The starting design is a nanobody (VHH) of 119 residues that sits against a surface made largely of β-strands on its target, a carboxypeptidase regulatory-like domain-containing protein from Natrialbaceae.

Target sequence: MQIERSLVLEISRHEVPVGRPITVRVRDKGNNPIEGALVEAGSKRKQTDGRGRCEIAFRSPGFWKLVATKSPTERVRYRSASTLVRAIPRSTTDRRPRRVGPPTR

Starting design: QLQLVESGGGLVQPGGSLRLSCEASGFTFSDFFSGWYRQAPGKQRELVAFIIDTDSIIYADSVKGRFTISRDNAKNTVYLQMNSLRPEDTAIYYCAAVDASSDPPESYWGKGTPVTVSS

Computed backbone of the complex, before any changes:
Amino acid sequence: MQIERSLVLEISRHEVPVGRPITVRVRDKGNNPIEGALVEAGSKRKQTDGRGRCEIAFRSPGFWKLVATKSPTERVRYRSASTLVRAIPRSTTDRRPRRVGPPTR
Amino acid sequence: QLQLVESGGGLVQPGGSLRLSCEASGFTFSDFFSGWYRQAPGKQRELVAFIIDTDSIIYADSVKGRFTISRDNAKNTVYLQMNSLRPEDTAIYYCAAVDASSDPPESYWGKGTPVTVSS
């Protein structure tokens, strides 16, 4: 018999400049960190460490959906969690060009 | 054609309350992520509150316990109840809707409704 545990997806910022990483934390409702959770955002995939954390940065401005999942065990299945991040363009004070990602389609 | 129309902004004294409304046409809010952003003069637009799904609501830390977001699917309308207003809540409040079924997600914005909290 599997027990269902809900994932909780926390992020350090819901708005972040392009290229600036955010910290992602995945936990359960009891505030226990969830190691080895898969956090996906577009084509990016990251796994949480022993403290339930990973870092993600975004290459293009706009909204991005983050989804956390965890493979079930014999005893536990995990309900996924989602959240939203807005990647904003770099400020005008950071106008010096760098190797810019692909143009917006 | 997709449209978002905000209403309910205005001038209010500190400690007062306002209720913002955002009515959508051309799409159904229940199929989108939706909510509110705000922009104070000289500052970047920031998240206020957002509905991801029925059980997943995001609030900015600065508004938790004072603001409540809700959605009335029959009226295709998203609300922001703002209580215990402070001068730092002064901003233009924007309704936003995000179609997360796209990659990348598509977003739509209202024109904004101004809120001024001043004694």
């Amino acid at each position: 018999m599997q027990i269902e545990r809900s994932l909780v997806l926390e992020i350090s910022r819901h708005e972040v400049p392009v290229g600036r990483p955010i910290t992602v934390r995945v936990r359960d409702k009891g505030n226990n960190p969830i190691e080895g959770a898969l956090v996906e955002a577009g084509s990016k995939r990251k796994q949480t460490d022993g403290r339930g954390r990973c870092e993600i940065a975004f290459r293009s401005p706009g909204f991005w959906k983050l989804v956390a999942t965890k493979s079930p065990t014999e005893r536990v299945r995990y309900r996924s969690a989602s959240t939203l991040v807005r990647a904003i363009p770099r400020s005008t004070t950071d106008r010096r060009p760098r190797r810019v990602g692909p143009p917006t389609r | 054609q997709l449209q978002l129309v905000e209403s309910g902004g205005g001038l209010v004294q500190p400690g007062g309350s306002l209720r913002l409304s955002c009515e959508a046409s051309g799409f159904t809010f229940s199929d989108f992520f939706s909510g509110w952003y705000r922009q104070a003069p000289g500052k970047q637009r920031e998240l206020v509150a957002f509905i991801i799904d029925t059980d997943s609501i995001i609030y900015a830390d600065s508004v938790k316990g004072r603001f409540t977001i809700s959605r009335d699917n029959a009226k295709n309308t998203v609300y922001l109840q703002m209580n215990s207003l402070r001068p730092e809540d002064t901003a233009i409040y924007y309704c936003a809707a995000v179609d997360a079924s796209s990659d990348p997600p598509e977003s739509y914005w209202g024109k904004g409704t101004p809120v001024t909290v001043s004694s």

Every structure and binding outcome described here is computed, and none has been measured. Residues are numbered sequentially along each chain, not by an antibody scheme.

The binder's CDR3 lies across target Phe63, Trp64 and Lys65, using Val98, Ala100, Pro104, Pro105 and Ser107. Phe33 of CDR1 meets target Lys65 and Leu84, while Phe50 and Ile58 of CDR2 touch target Leu84 and His14, respectively. The framework also takes part: its Tyr37 and Trp109 rest against target Phe63 and Arg86, and its Leu47 against target His14. Each round makes replacements in the baseline, the best design so far, and is judged against it.

## Round 1: Positions 98 and 100

With Val98→Leu + Ala100→Thr in CDR3, predicted affinity rises. Leu98 keeps valine's contact with target Phe63 and also reaches target Leu84, while Thr100 lies against target Lys65 as alanine did. The longer leucine plausibly fills space between hydrophobic side chains, although neither replacement can be credited alone. Both enter the baseline.

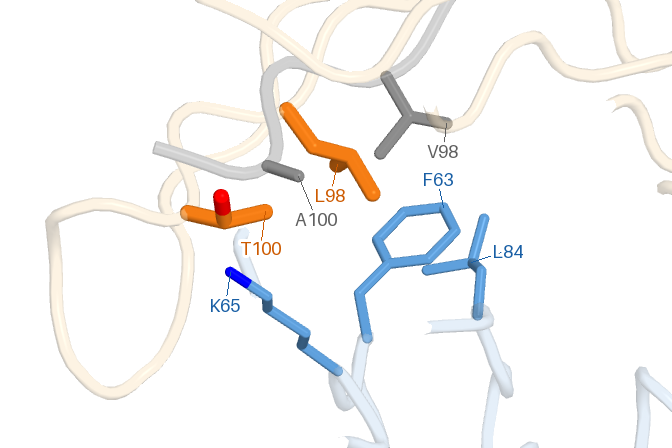
Val98→Leu + Ala100→Thr beside target Phe63, Lys65 and Leu84, with old side chains in gray, new ones in orange and target residues in blue. Only one of the repeated predictions is pictured each time, with dashes for its possible hydrogen bonds; some don't hold up in repeat predictions, and the text doesn't count them.

## Round 2: Position 33

Phe33→Tyr in CDR1 underperforms in silico. The ring still touches target Lys65 and now forms a hydrogen bond to it, but binder Thr100 loses its contact with that lysine. The new bond may not repay the cost of taking a hydroxyl out of water and disturbing a neighbor. Phe33 stays.

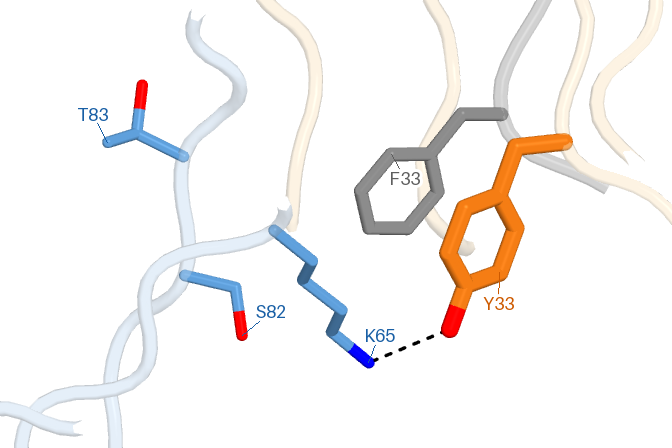
Phe33→Tyr with target Lys65, Ser82 and Thr83.

## Round 3: Positions 33 and 104

Phe33→Trp + Pro104→Arg is expected to enhance affinity. Where phenylalanine touched target Lys65, the larger indole also covers target Ser82, Thr83 and Leu84. In CDR3, the baseline's Pro104 rested against the target's terminal Arg105. Arg104 instead lies along target Trp64 and hydrogen-bonds to target Ser60 and the backbone of target Pro61 and Phe63.

Binder Pro105 gains contact with target Lys65 as binder Thr100 loses it, and some framework contacts lapse. Broader aromatic coverage and the new hydrogen bonds could each contribute, and both replacements are carried forward.

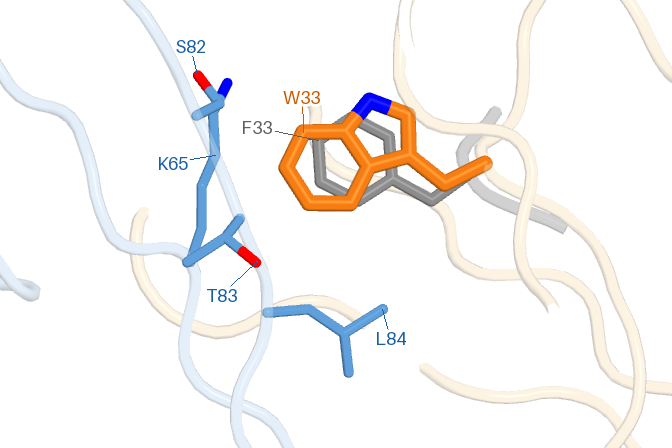
Phe33→Trp with target Lys65, Ser82, Thr83 and Leu84.

## Round 4: Positions 58 and 100

Predicted affinity falls sharply with Ile58→Ala + Thr100→Leu. In CDR2, Ile58 touched target His14 and Thr83, whereas alanine reaches only the histidine. Binder position 100 merely grazes target Lys65 with either side chain. Lost packing at position 58 may contribute, but this small contact change does not fully explain so large a drop. Neither replacement is kept.

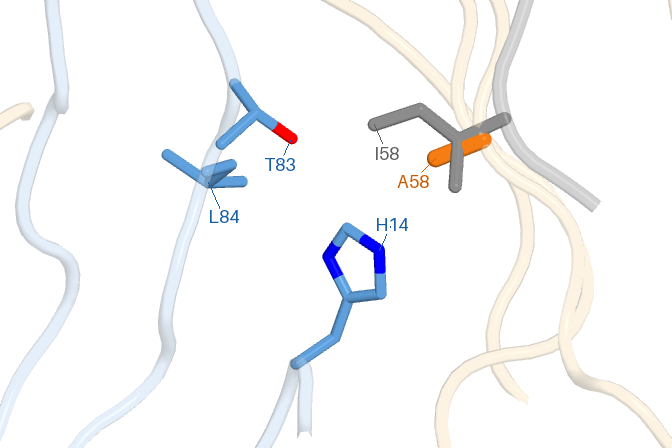
Ile58→Ala with target His14, Thr83 and Leu84.

## Round 5: Position 103

Asp103→Phe in CDR3 outperforms the baseline in silico. Aspartate touched only target Gly42. Phenylalanine spreads over target Glu40, Ala41, Gly42, Lys65 and Val67, and its backbone hydrogen-bonds to the backbone of that lysine.

The ring probably buries nonpolar surface that aspartate left open, since even glutamate and lysine offer hydrocarbon stems. Removing a negative charge near target Glu40 may help too. Phe103 joins the baseline.

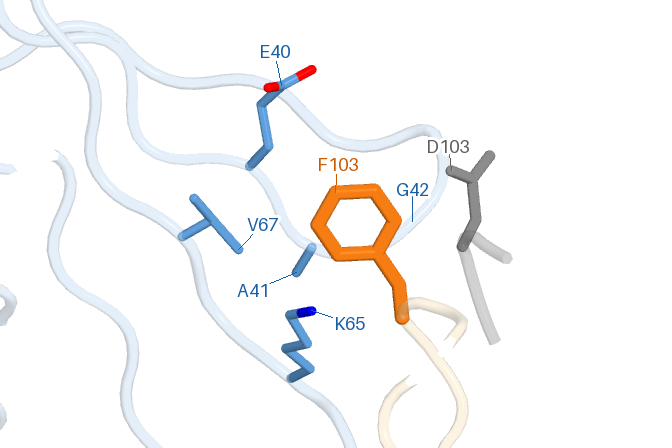
Asp103→Phe with target Glu40, Ala41, Gly42, Lys65 and Val67.

## Round 6: Positions 102 and 105

After Ser102→Thr + Pro105→Glu in CDR3, predicted affinity is much lower. Ser102 only brushed target Lys65, but Pro105 sat against target Phe63, Trp64 and Lys65, and neither new residue holds a lasting contact. Binder Arg104 also loses its hydrogen bonds to target Ser60 and Phe63. A carboxylate is costly to bury, which makes glutamate the likelier cause, though the pairing leaves that unproven. The baseline stands.

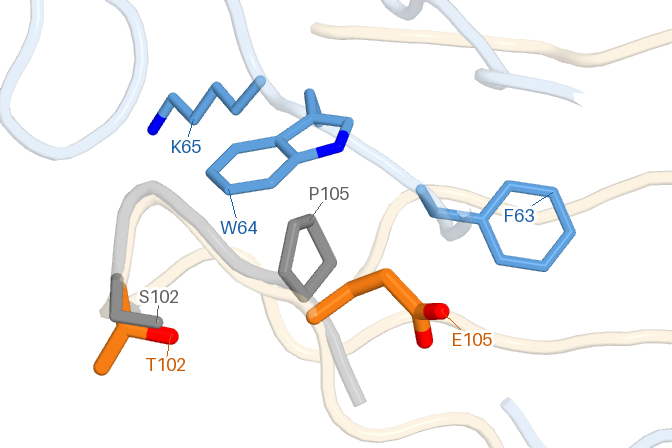
Ser102→Thr + Pro105→Glu with target Phe63, Trp64 and Lys65.

## Round 7: Position 52

Ile52→Leu in CDR2 leaves predicted affinity about the same. The contact moves from target Ser82 to the adjacent Thr83, apparently an even trade between side chains of equal size and similar hydrophobicity. Ile52 is retained.

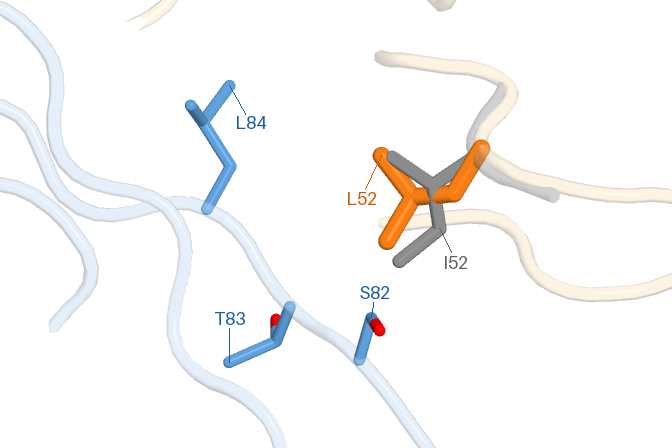
Ile52→Leu with target Ser82, Thr83 and Leu84.

## Round 8: Position 105

Pro105→Val is expected to reduce affinity greatly. Valine keeps proline's contacts with target Phe63, Trp64 and Lys65 and adds a backbone-to-backbone hydrogen bond with that phenylalanine. However, binder Leu47 leaves target His14, and binder Arg104 loses its bonds to target Ser60 and Phe63. Valine branches close to the backbone and may fit this loop poorly, but the contacts alone do not account for the size of the loss. Valine is not kept.

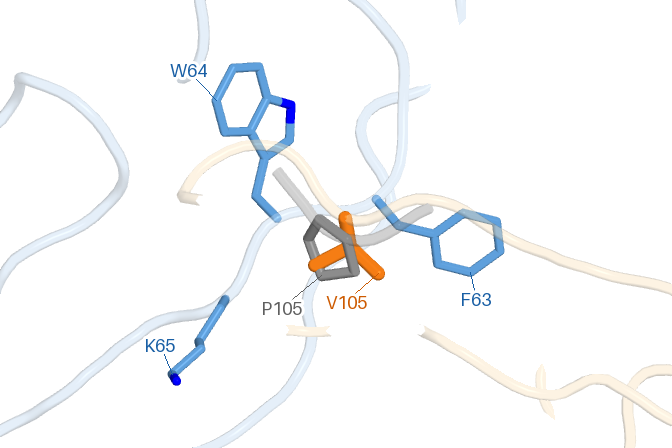
Pro105→Val with target Phe63, Trp64 and Lys65.

## Round 9: Position 98

With Leu98→Phe, predicted affinity is essentially unchanged. Either side chain bridges target Phe63 and Leu84, and an added contact between binder Pro105 and target Leu84 brings no evident benefit. Leucine seems large enough for this hydrophobic site and remains in the baseline.

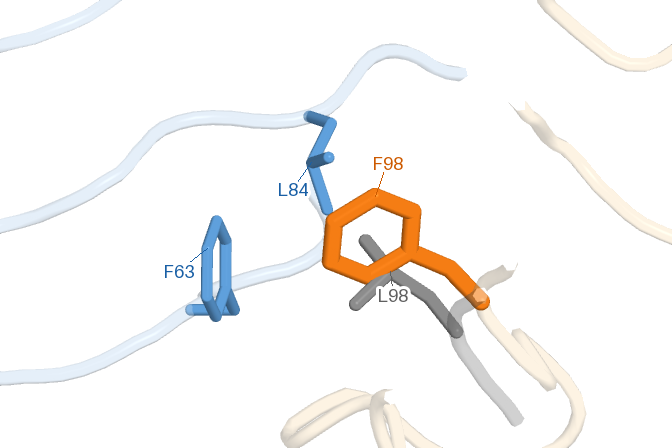
Leu98→Phe with target Phe63 and Leu84.

## Round 10: Position 100

Thr100→Leu, now made alone, underperforms in silico. In this baseline Thr100 makes a backbone-mediated hydrogen bond with target Lys65, whereas leucine scarcely reaches that residue. A small polar side chain may hold the loop in a better position for the bond. The same replacement could therefore explain part of the drop in round 4, although that baseline differed. Thr100 stays.

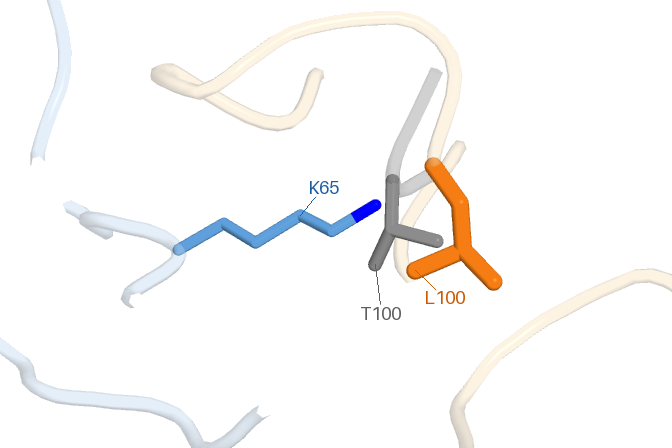
Thr100→Leu with target Lys65.

## Round 11: Position 107

Ser107→Gly in CDR3 performs about as well as the baseline in silico. Serine's contact with target Phe63 disappears. Elsewhere, binder Ile58 gains contact with target Thr83, and binder Glu46 comes near the similarly charged target Glu15. Either the serine contact is worth little or these shifts offset one another. Ser107 is retained.

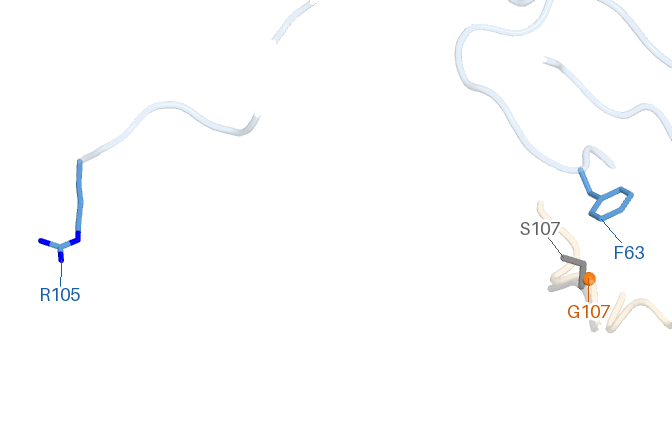
Ser107→Gly with target Phe63 and Arg105.

## Round 12: Position 107

Predicted affinity falls with Ser107→Asn. Both residues touch target Phe63, so the contacts offer no explanation. Since glycine is tolerated, one reading is that the larger amide is harder to accommodate beside the aromatic ring. The baseline keeps serine.

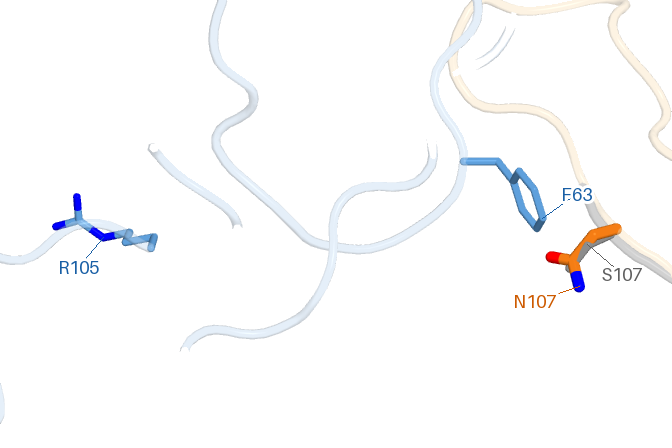
Ser107→Asn with target Phe63 and Arg105.

## Round 13: Position 31

Asp31→Ser in CDR1 has no clear effect on predicted affinity. Neither residue makes a persistent contact with the target, which probably explains why removing the charge matters so little. Asp31 remains.

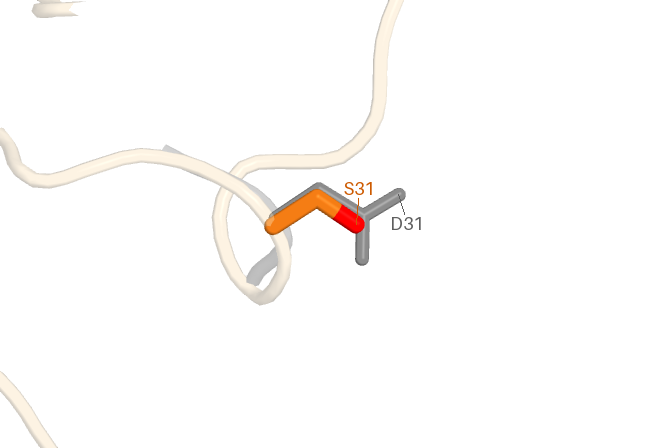
Asp31→Ser, with no target residue near enough to be drawn.

## Round 14: Positions 53 and 104

Asp53→Ile + Arg104→Gly underperforms by a wide margin in silico. Position 53 in CDR2 stays clear of the target before and after. Gly104 only skims target Phe63, giving up arginine's hydrogen bonds to target Ser60, Pro61 and Phe63 and its contact with target Trp64. Binder Pro105 also slips off target Lys65.

These losses, along with glycine's flexibility, point toward position 104, although an indirect effect of Ile53 cannot be excluded. Both replacements are discarded.

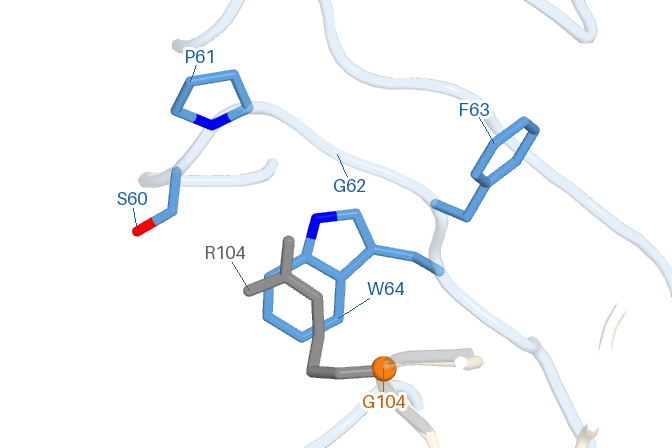
Arg104→Gly with target Ser60, Pro61, Gly62, Phe63 and Trp64.

## Round 15: Position 33

Trp33→Asn is expected to reduce affinity. Tryptophan spanned target Lys65, Ser82, Thr83 and Leu84, and asparagine keeps only the leucine contact. Together with the tyrosine result, this suggests that the site rewards broad nonpolar coverage more than added polar groups. Trp33 stays.

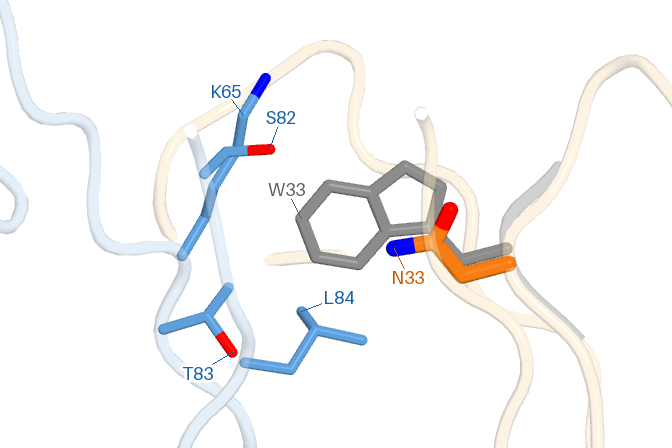
Trp33→Asn with target Lys65, Ser82, Thr83 and Leu84.

## Round 16: Position 105

With Pro105→Met, predicted affinity is higher. Methionine preserves the contacts with target Phe63, Trp64 and Lys65 and forms a backbone-to-backbone hydrogen bond with that phenylalanine, while binder Arg104 loses its bonds to target Ser60 and Phe63.

Valine made the same exchange of hydrogen bonds with the opposite outcome, so that exchange cannot explain the difference. The flexible, unbranched methionine may simply fit this surface better, and it leaves binder Leu47 on target His14. Met105 is carried forward.

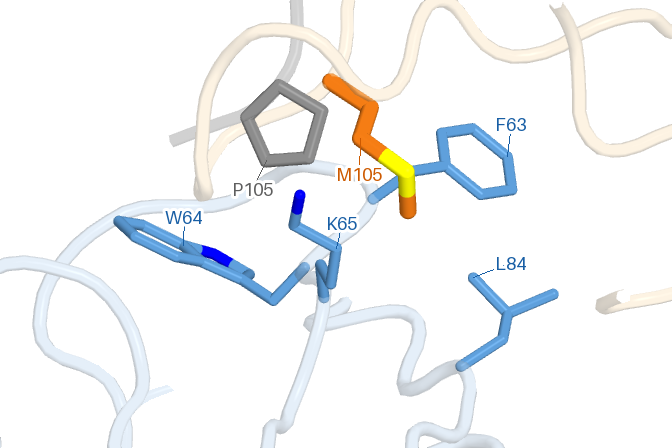
Pro105→Met with target Phe63, Trp64, Lys65 and Leu84.

## The final design and what the target wants

The best design overall comes from round 16 and carries Phe33→Trp + Val98→Leu + Ala100→Thr + Asp103→Phe + Pro104→Arg + Pro105→Met. Its predicted affinity is far higher than that of the start, and its interface is modelled with confidence.

Final design: QLQLVESGGGLVQPGGSLRLSCEASGFTFSDFWSGWYRQAPGKQRELVAFIIDTDSIIYADSVKGRFTISRDNAKNTVYLQMNSLRPEDTAIYYCAALDTSSFRMESYWGKGTPVTVSS

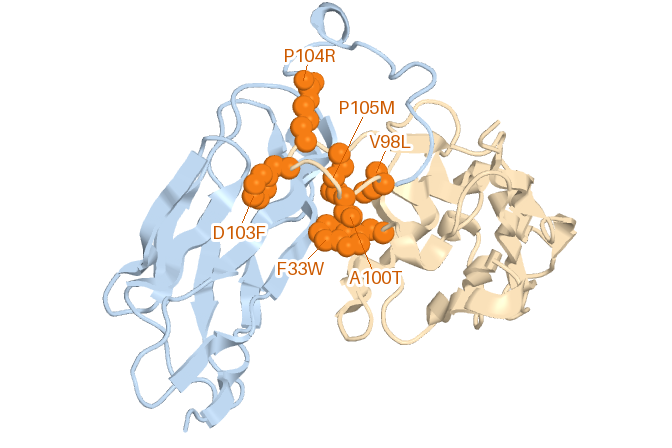
The final complex, with the target in pale blue, the binder in pale orange and side chains that differ from the start as orange spheres.

The predictions favor a binder that covers target Phe63, Trp64, Lys65 and Leu84 with large, mostly nonpolar side chains. CDR3 carries much of this interface, with an aromatic ring at 103, arginine at 104 reaching target Pro61 and Trp64, and methionine at 105, while its backbone pairs with the target strand. Leucine or phenylalanine serves at binder position 98, threonine is preferred to leucine at 100, and a broad tryptophan suits 33. Binder Tyr37, Phe50 and Trp109 complete the aromatic cover, though they were never varied.

The predictions disfavor tyrosine or asparagine at binder position 33, valine at 105 and asparagine at 107, where serine or glycine suffices. Glutamate at 105, glycine at 104 and alanine at 58 also look best avoided, although each was tried only alongside another replacement.